# A helical minibinder against the glycine cleavage system H-like protein

The target is the glycine cleavage system H-like protein of Staphylococcus aureus: MKKLANYLWVEKVGDLYVFSMTPELQDDIGTVGYVEFVSPDEVKVDDEIVSIEASKTVIDVQTPLSGTIIERNTKAEEEPTILNSEKPEENWLFKLDDVDKEAFLALPEA

The starting design is a minibinder of 76 residues: SPAEELARAERDLAQNPVHIEKVKEKLAKGKAKLEALGGPDPKLEKRIKYLKELLVDAKARQPENERAVEEARRRQ

Computed backbone of the complex, before any changes:
């Protein structure tokens, strides 16, 4: 099951929730040139997770769910353009644990 | 559709000044941080160079966005 929130795809994979770039977000911001993860591991809804500077937009991506970040796509800090990729193994941003399942189910369907 | 083209062109025109101001703000903060460090920081210097390039490109885009709105309005 895949959800759409804050311009991100949100998908439960096993016990984790994976947050990824969407084609709409990629098109709106343009070519990504700088990425910096800015949050601690414990986060609440609307906390800023990652700063993205791109050709058309500079944004701070906010999490639509509270939880504990257990993994960040830090390769994007070294190779920012992987966030423009169509490949799921490249365009993901972060993974949360300790997510309220009902909060996830309440998100809009993708 | 001509209506969708106009809506997109108007959004681009409205959003670009906001983008310019955000880039200016981040550039000013980056320069201040580099000055406060008192020595070279290659990653920060590279980010500052990128932000300068973004600013130049964004400023050049503004008259293009103005023309795109004018052209989209003519197609209505």
């Amino acid at each position: 099951m895949k959800k759409l929130a804050n311009y991100l795809w949100v998908e439960k994979v096993g016990d984790l929730y994976v947050f990824s770039m969407t084609p709409e977000l990629q098109d709106d911001i343009g070519t990504v040139g700088y990425v910096e993860f800015v949050s601690p591991d414990e986060v609440k809804v609307d906390d800023e997770i990652v700063s993205i500077e791109a050709s058309k937009t500079v944004i701070d991506v906010q999490t639509p769910l509270s939880g504990t970040i257990i993994e960040r796509n830090t390769k994007a800090e070294e190779e920012p353009t992987i966030l423009n990729s169509e490949k799921p193994e490249e365009n993901w941003l972060f993974k949360l644990d300790d997510v309220d399942k009902e909060a996830f189910l309440a998100l809009p369907e993708a | 559709s001509p209506a969708e083209e106009l809506a997109r062109a108007e959004r681009d025109l409205a959003q670009n000044p906001v983008h310019i101001e955000k880039v200016k703000e981040k550039l000013a903060k980056g320069k201040a941080k580099l000055e406060a460090l008192g020595g070279p920081d290659p990653k920060l210097e590279k980010r500052i160079k990128y932000l300068k390039e973004l600013l130049v490109d964004a400023k050049a885009r503004q008259p293009e966005n103005e023309r795109a709105v004018e052209e989209a309005r003519r197609r209505q």

The site is built mostly from target strands. One contributes G33, Y34 and E36, while the stretch from S51 to D60 folds around a short loop at S55 and K56. Acidic side chains and accessible backbone lie beside the greasier surfaces of Y34 and V58.

The binder's first helix runs past target D28, the loop and V58. Its second helix covers target G33, Y34 and E53, and reaches the backbone of target S55 through binder R61. All structures and effects on binding here come from a prediction model, so they are plausible estimates and not measurements. Each mutant is made from, and compared with, the best design so far, which I call the template.

## The first helix at the target loop

We begin with H19->Q and K22->F. Binder H19 hydrogen-bonds to the backbone of target S55 and rests against K56 and T57, while binder K22 lies on target V58. The calculation strongly disfavors the pair. No reliable complex emerges, so there are no new contacts to inspect. Either the loss of the imidazole or a rigid phenyl ring beside target V58 could be responsible.

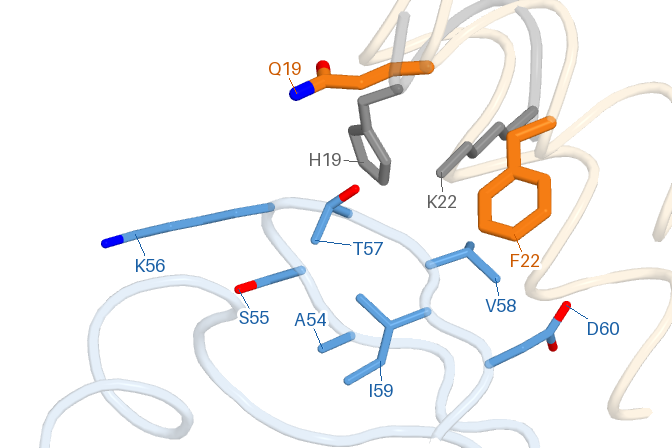
Binder H19->Q and K22->F beside target A54 to D60, with old side chains in gray, new ones in orange and target residues in blue. Dashes in these pictures mark polar contacts in a single prediction; the text counts only contacts that most of the models share.

The next mutant combines H19->Y with R47->V. Besides the histidine at the loop, it replaces a second-helix arginine that leans on target Y34 and forms a salt bridge with E53. It underperforms badly in silico, and the model cannot settle on a placement. Tyrosine may be too large for the loop, and valine cannot pair with a carboxylate, but the two effects are inseparable here.

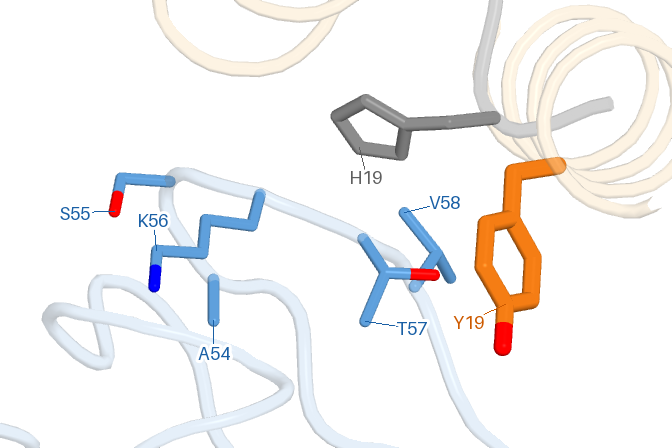
Binder H19->Y beside target A54, S55, K56, T57 and V58.

## The second helix over target Y34 and E53

L51->Y changes a binder leucine that only grazes target E53. This mutant is heavily disfavored, and its docking is uncertain. Since the leucine has so little contact to lose, I suspect that the larger ring has no room.

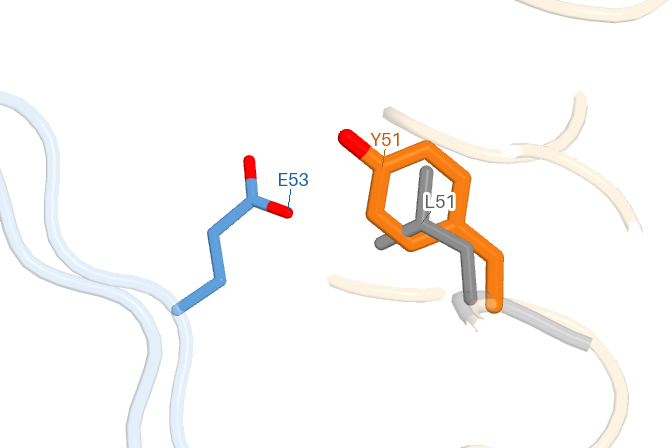
Binder L51->Y next to target E53.

K46->Y and N65->L alter two second-helix residues, neither in lasting contact with the target. Together they outperform the template by a wide margin in silico, and both are carried forward. Binder Y46 now lies against target Y34, while L65 stays out of the interface. The new aromatic contact is an attractive explanation, although leucine is also a better helix former than asparagine, and neither mutation is tested alone.

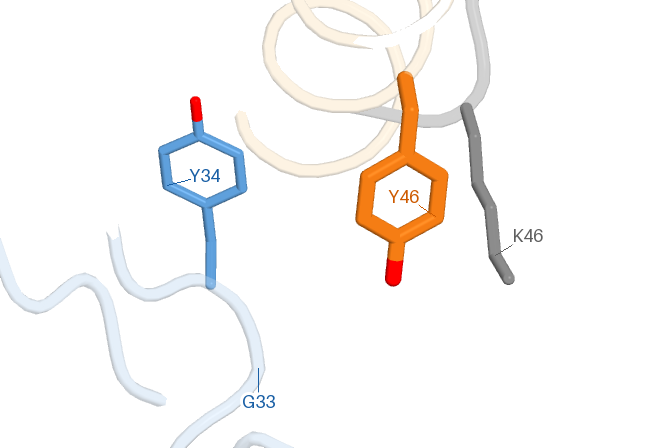
Binder K46->Y with target G33 and Y34.

Binder Y50 lies across target G33, Y34 and E53 and hydrogen-bonds to the backbone of G33 and E53. With Y50->S, the design falls far behind the template in the calculation and has no dependable binding mode. Serine keeps a hydroxyl, but presumably cannot deliver it to the target backbone or replace the surface of the ring.

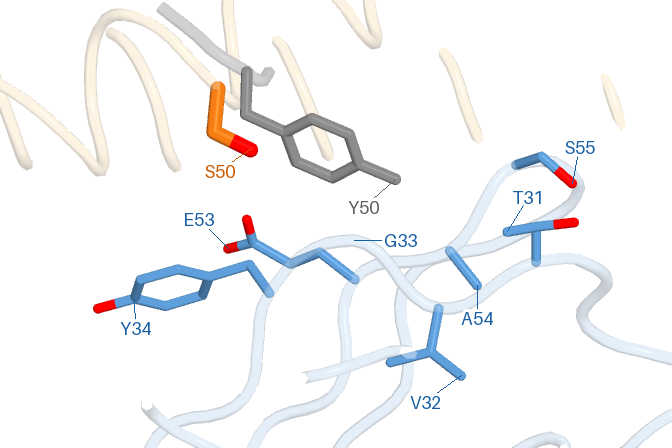
Binder Y50->S among target T31 to Y34 and E53 to S55.

Y50->K changes the same tyrosine, this time with L54->M, which replaces a binder leucine resting on target A54. The pair is strongly disfavored, and the predicted complex is too uncertain to interpret. Lysine has the length that serine lacks, but it would bring a flexible, charged group to a place occupied by a flat ring. The methionine's share of the damage is unknown.

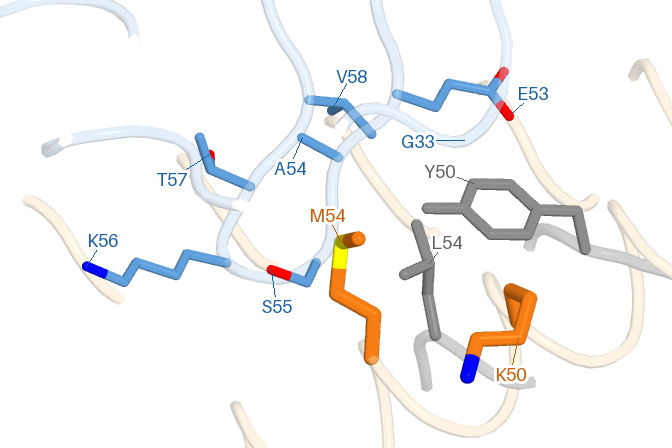
Binder Y50->K and L54->M with target G33 and E53 to V58.

## Arginines along both helices

R11->K exchanges one positive side chain for another where the first helix forms a salt bridge with target D28. The calculation favors it, and K11 joins the template. The lysine keeps that bridge, and its neighbors become engaged: binder R8 touches target D27 and pairs with D28, while binder D12 pairs with target K56. The smaller charged group perhaps lets this part of the helix settle into a broader network.

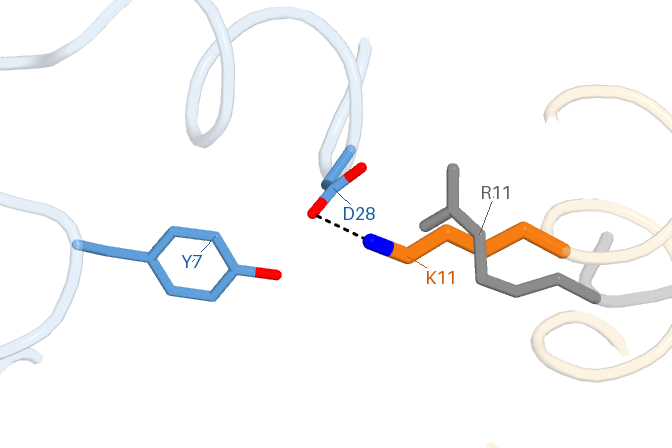
Binder R11->K near target Y7 and D28.

R47->N replaces a binder arginine that, in this template, contacts target Y34 and E53 and forms salt bridges with E36 and E53. The mutant outperforms in silico and becomes the template. Binder N47 still touches target Y34 and now hydrogen-bonds to E53. Elsewhere, binder K26 gains a hydrogen bond to target S51, and binder Q15 loses one to target T57. The salt bridges at position 47 are evidently dispensable, possibly because a compact amide fits between the proteins more easily than a long arginine.

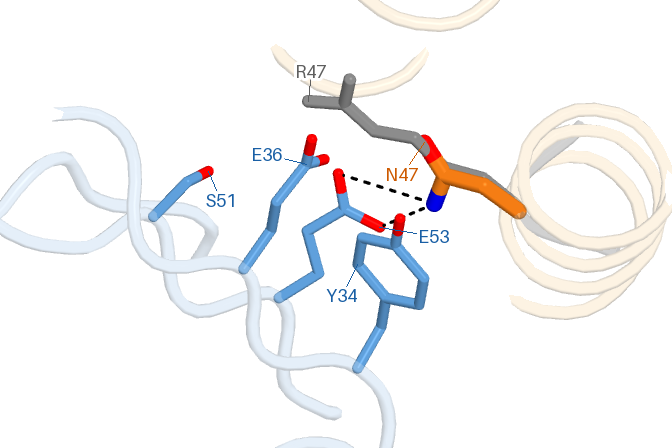
Binder R47->N with target Y34, E36, S51 and E53.

Near the end of the second helix, R74->A removes a side chain with no persistent target contact. The calculation is essentially indifferent, and the template keeps R74. Alanine makes no contact either, as expected so far from the site.

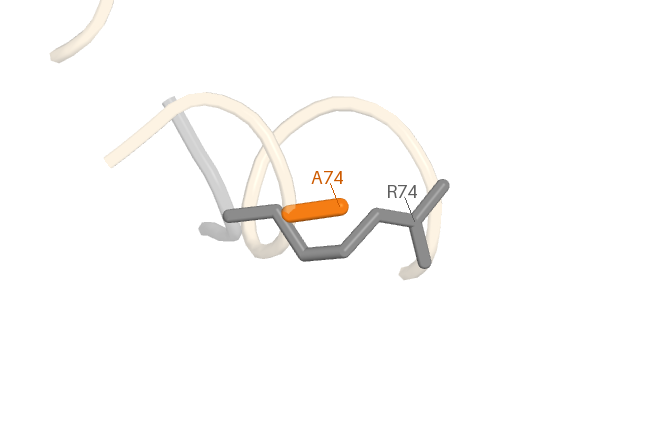
Binder R74->A, with no target residue near enough to draw.

## The first helix along target T57 to D60

H19->N comes together with K26->Y. By now binder H19 nestles against target S55, K56 and T57 and hydrogen-bonds to their backbone. Binder K26 lies over target E53 and V58, with a hydrogen bond to S51 and a salt bridge to D60. This mutant underperforms severely in silico.

Binder N19 retains hydrogen bonds to target K56 and T57 but lets go of S55, which binder L54 now touches. Binder Y26 spreads over target E53, V58, I59 and D60 and hydrogen-bonds to D60. Farther away, the bridges from binder K11 to target D28 and from binder D12 to target K56 disappear, as does the contact of binder K43 with target E36. My reading is that the binder shifts to accommodate the new residues, and that the local gains cannot pay for the distant losses.

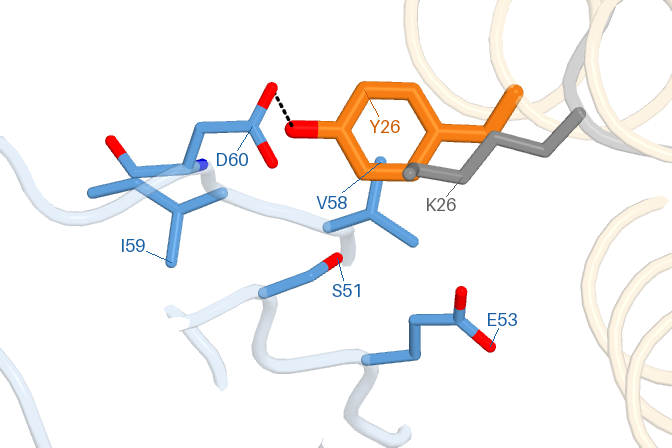
Binder K26->Y with target S51, E53, V58, I59 and D60.

K22->D and K26->R change both binder lysines that lie on target V58, including the one bridging to D60. The result is a computational draw, and neither is kept. Binder R26 preserves the lysine's contacts and adds a salt bridge to target E53 and a hydrogen bond to the I59 backbone. Binder D22 hardly reaches target V58, but binder V23 now meets it. The mutations may each be neutral, or a gain from one may cancel a loss from the other.

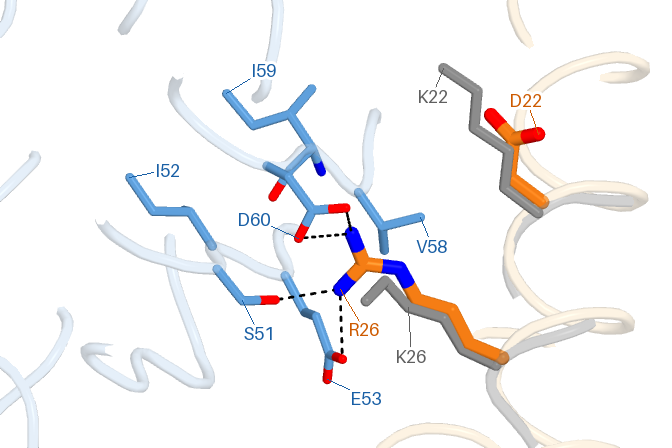
Binder K26->R and K22->D facing target S51 to E53 and V58 to D60.

## Charged residues around the site

The next pair is R8->Y and L51->K. Binder R8 forms a salt bridge with target D28, though it sits near the like charge of target K56, and binder L51 now rests on target E53. The calculation comes down heavily against this mutant. Binder Y8 finds no stable partner. Binder K51 does pair with target E53, but binder K43 and Y46 lose their packing against target E36 and Y34, respectively. The new bridge may pull the second helix out of place, and losing the arginine may add to the cost.

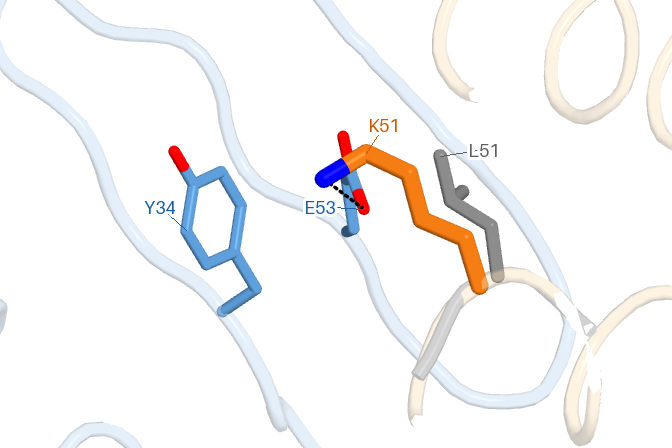
Binder L51->K with target Y34 and E53.

D12->E lengthens the binder acid that pairs with target K56. It performs on a par with the template in silico, so D12 stays. Glutamate makes the same salt bridge, which suggests that this pairing can absorb an extra methylene.

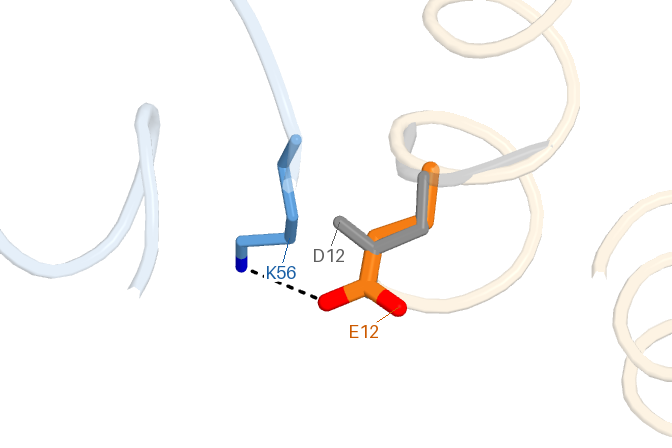
Binder D12->E opposite target K56.

K22->S and K43->E touch both helices. Binder K22 lies on target V58, while binder K43 rests against target E36 and forms a salt bridge with E77. The combination is sharply disfavored, with no trustworthy placement of the binder. Repulsion between the new glutamate and those target glutamates is a likely cause, although serine may also give up packing and helix stability.

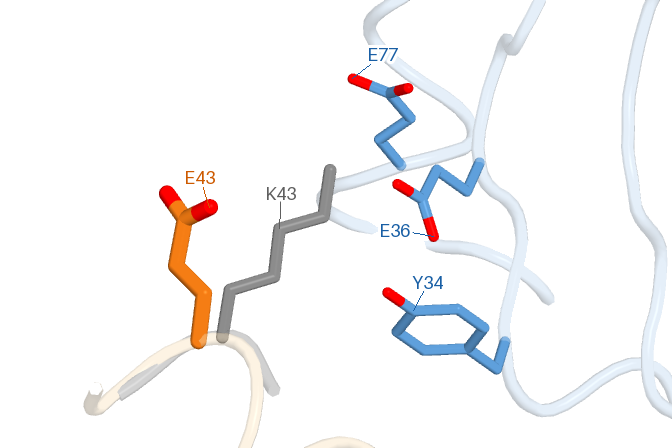
Binder K43->E, laid onto the template's pose, with target Y34, E36 and E77.

## The surface around target G33 and A54

Y50->W and L54->Q replace the binder tyrosine bonded to the backbone of target G33 and E53, and the binder leucine on target A54. In silico, the mutant greatly underperforms. Binder W50 sits against target G33, E53 and A54, but the backbone hydrogen bonds and the Y34 contact are gone. Binder Q54 merely brushes target A54 and S55. Aromatic bulk alone seems insufficient at position 50, though poorer packing at 54 could also contribute.

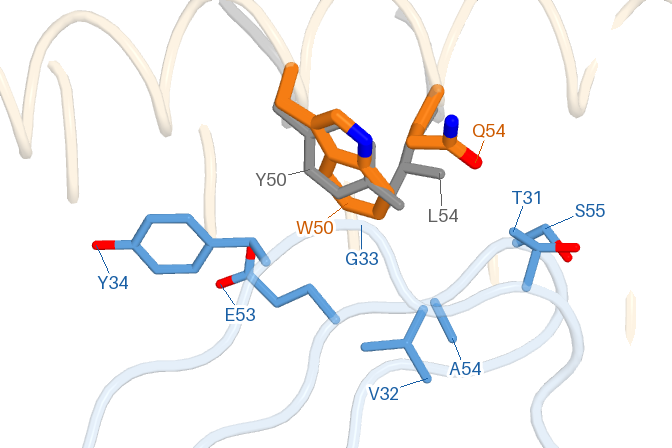
Binder Y50->W and L54->Q with target T31 to Y34 and E53 to S55.

## Target V58 and the adjoining loop

K22->T puts a short, branched side chain in place of the binder lysine on target V58. The calculation has no real preference, and the template is unchanged. Threonine maintains the contact, while binder K26 switches its salt bridge from target D60 to E53. Position 22 appears to supply modest packing, with no need for a positive charge.

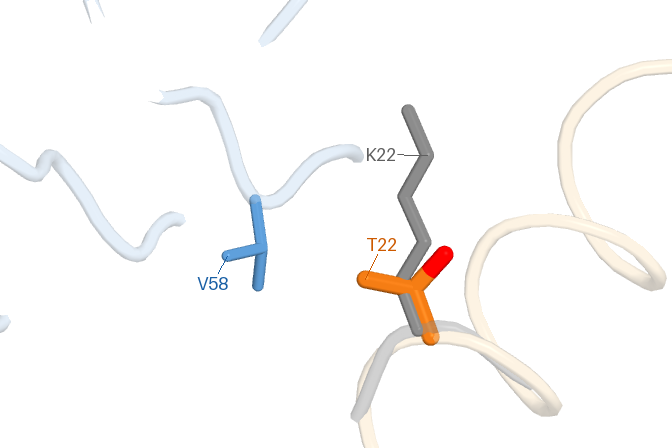
Binder K22->T against target V58.

H19->Q now appears alone, replacing the binder histidine that holds the backbone of target S55 to T57. It comes out about level in silico and is not adopted. Binder Q19 lies against target K56 and T57 and finds other backbone partners in A54 and V58, and binder K22 also bonds to the V58 backbone. Glutamine thus seems able to do the histidine's job. That casts suspicion on K22->F in the very first mutant, with the caveat that the template has changed since then.

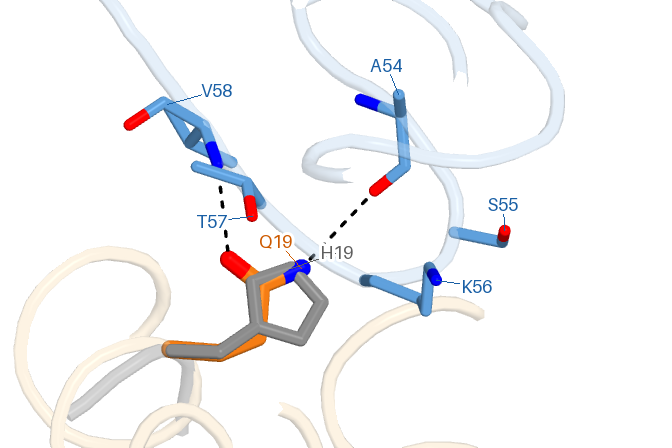
Binder H19->Q alongside target A54 to V58.

## The second helix beside the target glutamates

K43->N and L51->H replace the binder lysine that engages target E36 and E77 and the binder leucine on target E53. This mutant is strongly disfavored by the calculation, which yields no credible arrangement of the two chains. Asparagine gives up charge and reach, and histidine introduces a polar ring where tyrosine is poorly tolerated. Either could account for the result.

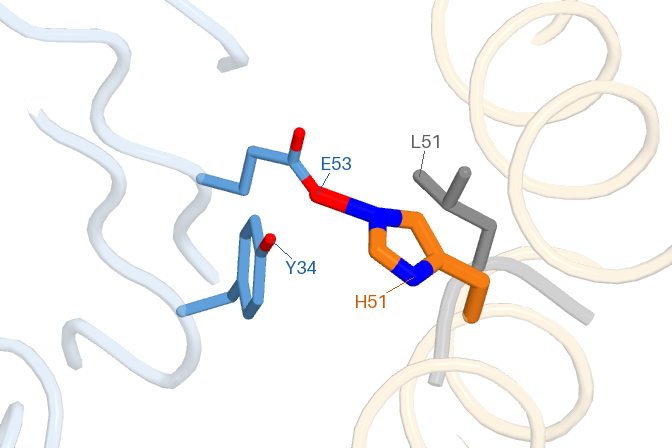
Binder L51->H near target Y34 and E53.

## The whole interface

The best design carries K46->Y, N65->L, R11->K and R47->N. It far outperforms the starting design in silico, and its interface is predicted with confidence.

Its sequence is: SPAEELARAEKDLAQNPVHIEKVKEKLAKGKAKLEALGGPDPKLEYNIKYLKELLVDAKARQPELERAVEEARRRQ

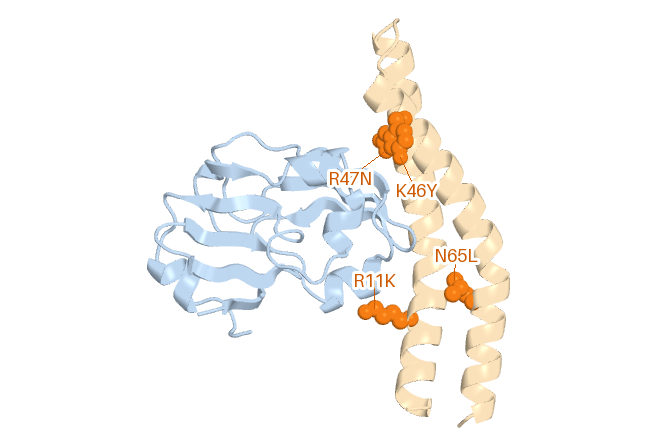
The final complex, with the target in pale blue, the binder in pale orange and the side chains that differ from the start as orange spheres.

The predictions favor a binder that hydrogen-bonds to the target's backbone while covering the nearby side chains. Tyrosine at binder position 50 does both at target G33 and E53, and every mutant lacking it fares much worse, although only serine is tested alone. At the target loop, position 19 suits a polar side chain with the reach of histidine or glutamine, supported by binder R61 at target S55. Around target Y34, the favored arrangement is a tyrosine at binder 46, which arrives together with L65, and an asparagine in preference to arginine at 47. Leucines at binder 51 and 54 complete the packing.

Around this core, the predictions favor complementary charges. These are positive residues at binder 8 and 11 for target D28, with lysine preferred at 11, an acid at binder 12 for target K56, lysine or probably arginine at binder 26 for target D60, and lysine at binder 43 for target E36 and E77. Binder position 22 accepts threonine, and position 74 accepts alanine.

On this evidence, avoid replacing binder Y50, putting a ring or a charge at 51, or removing the positive charge at 43, remembering that several of these warnings rest on paired mutations. Be wary, too, of a new local contact that comes at the expense of contacts elsewhere along the helices.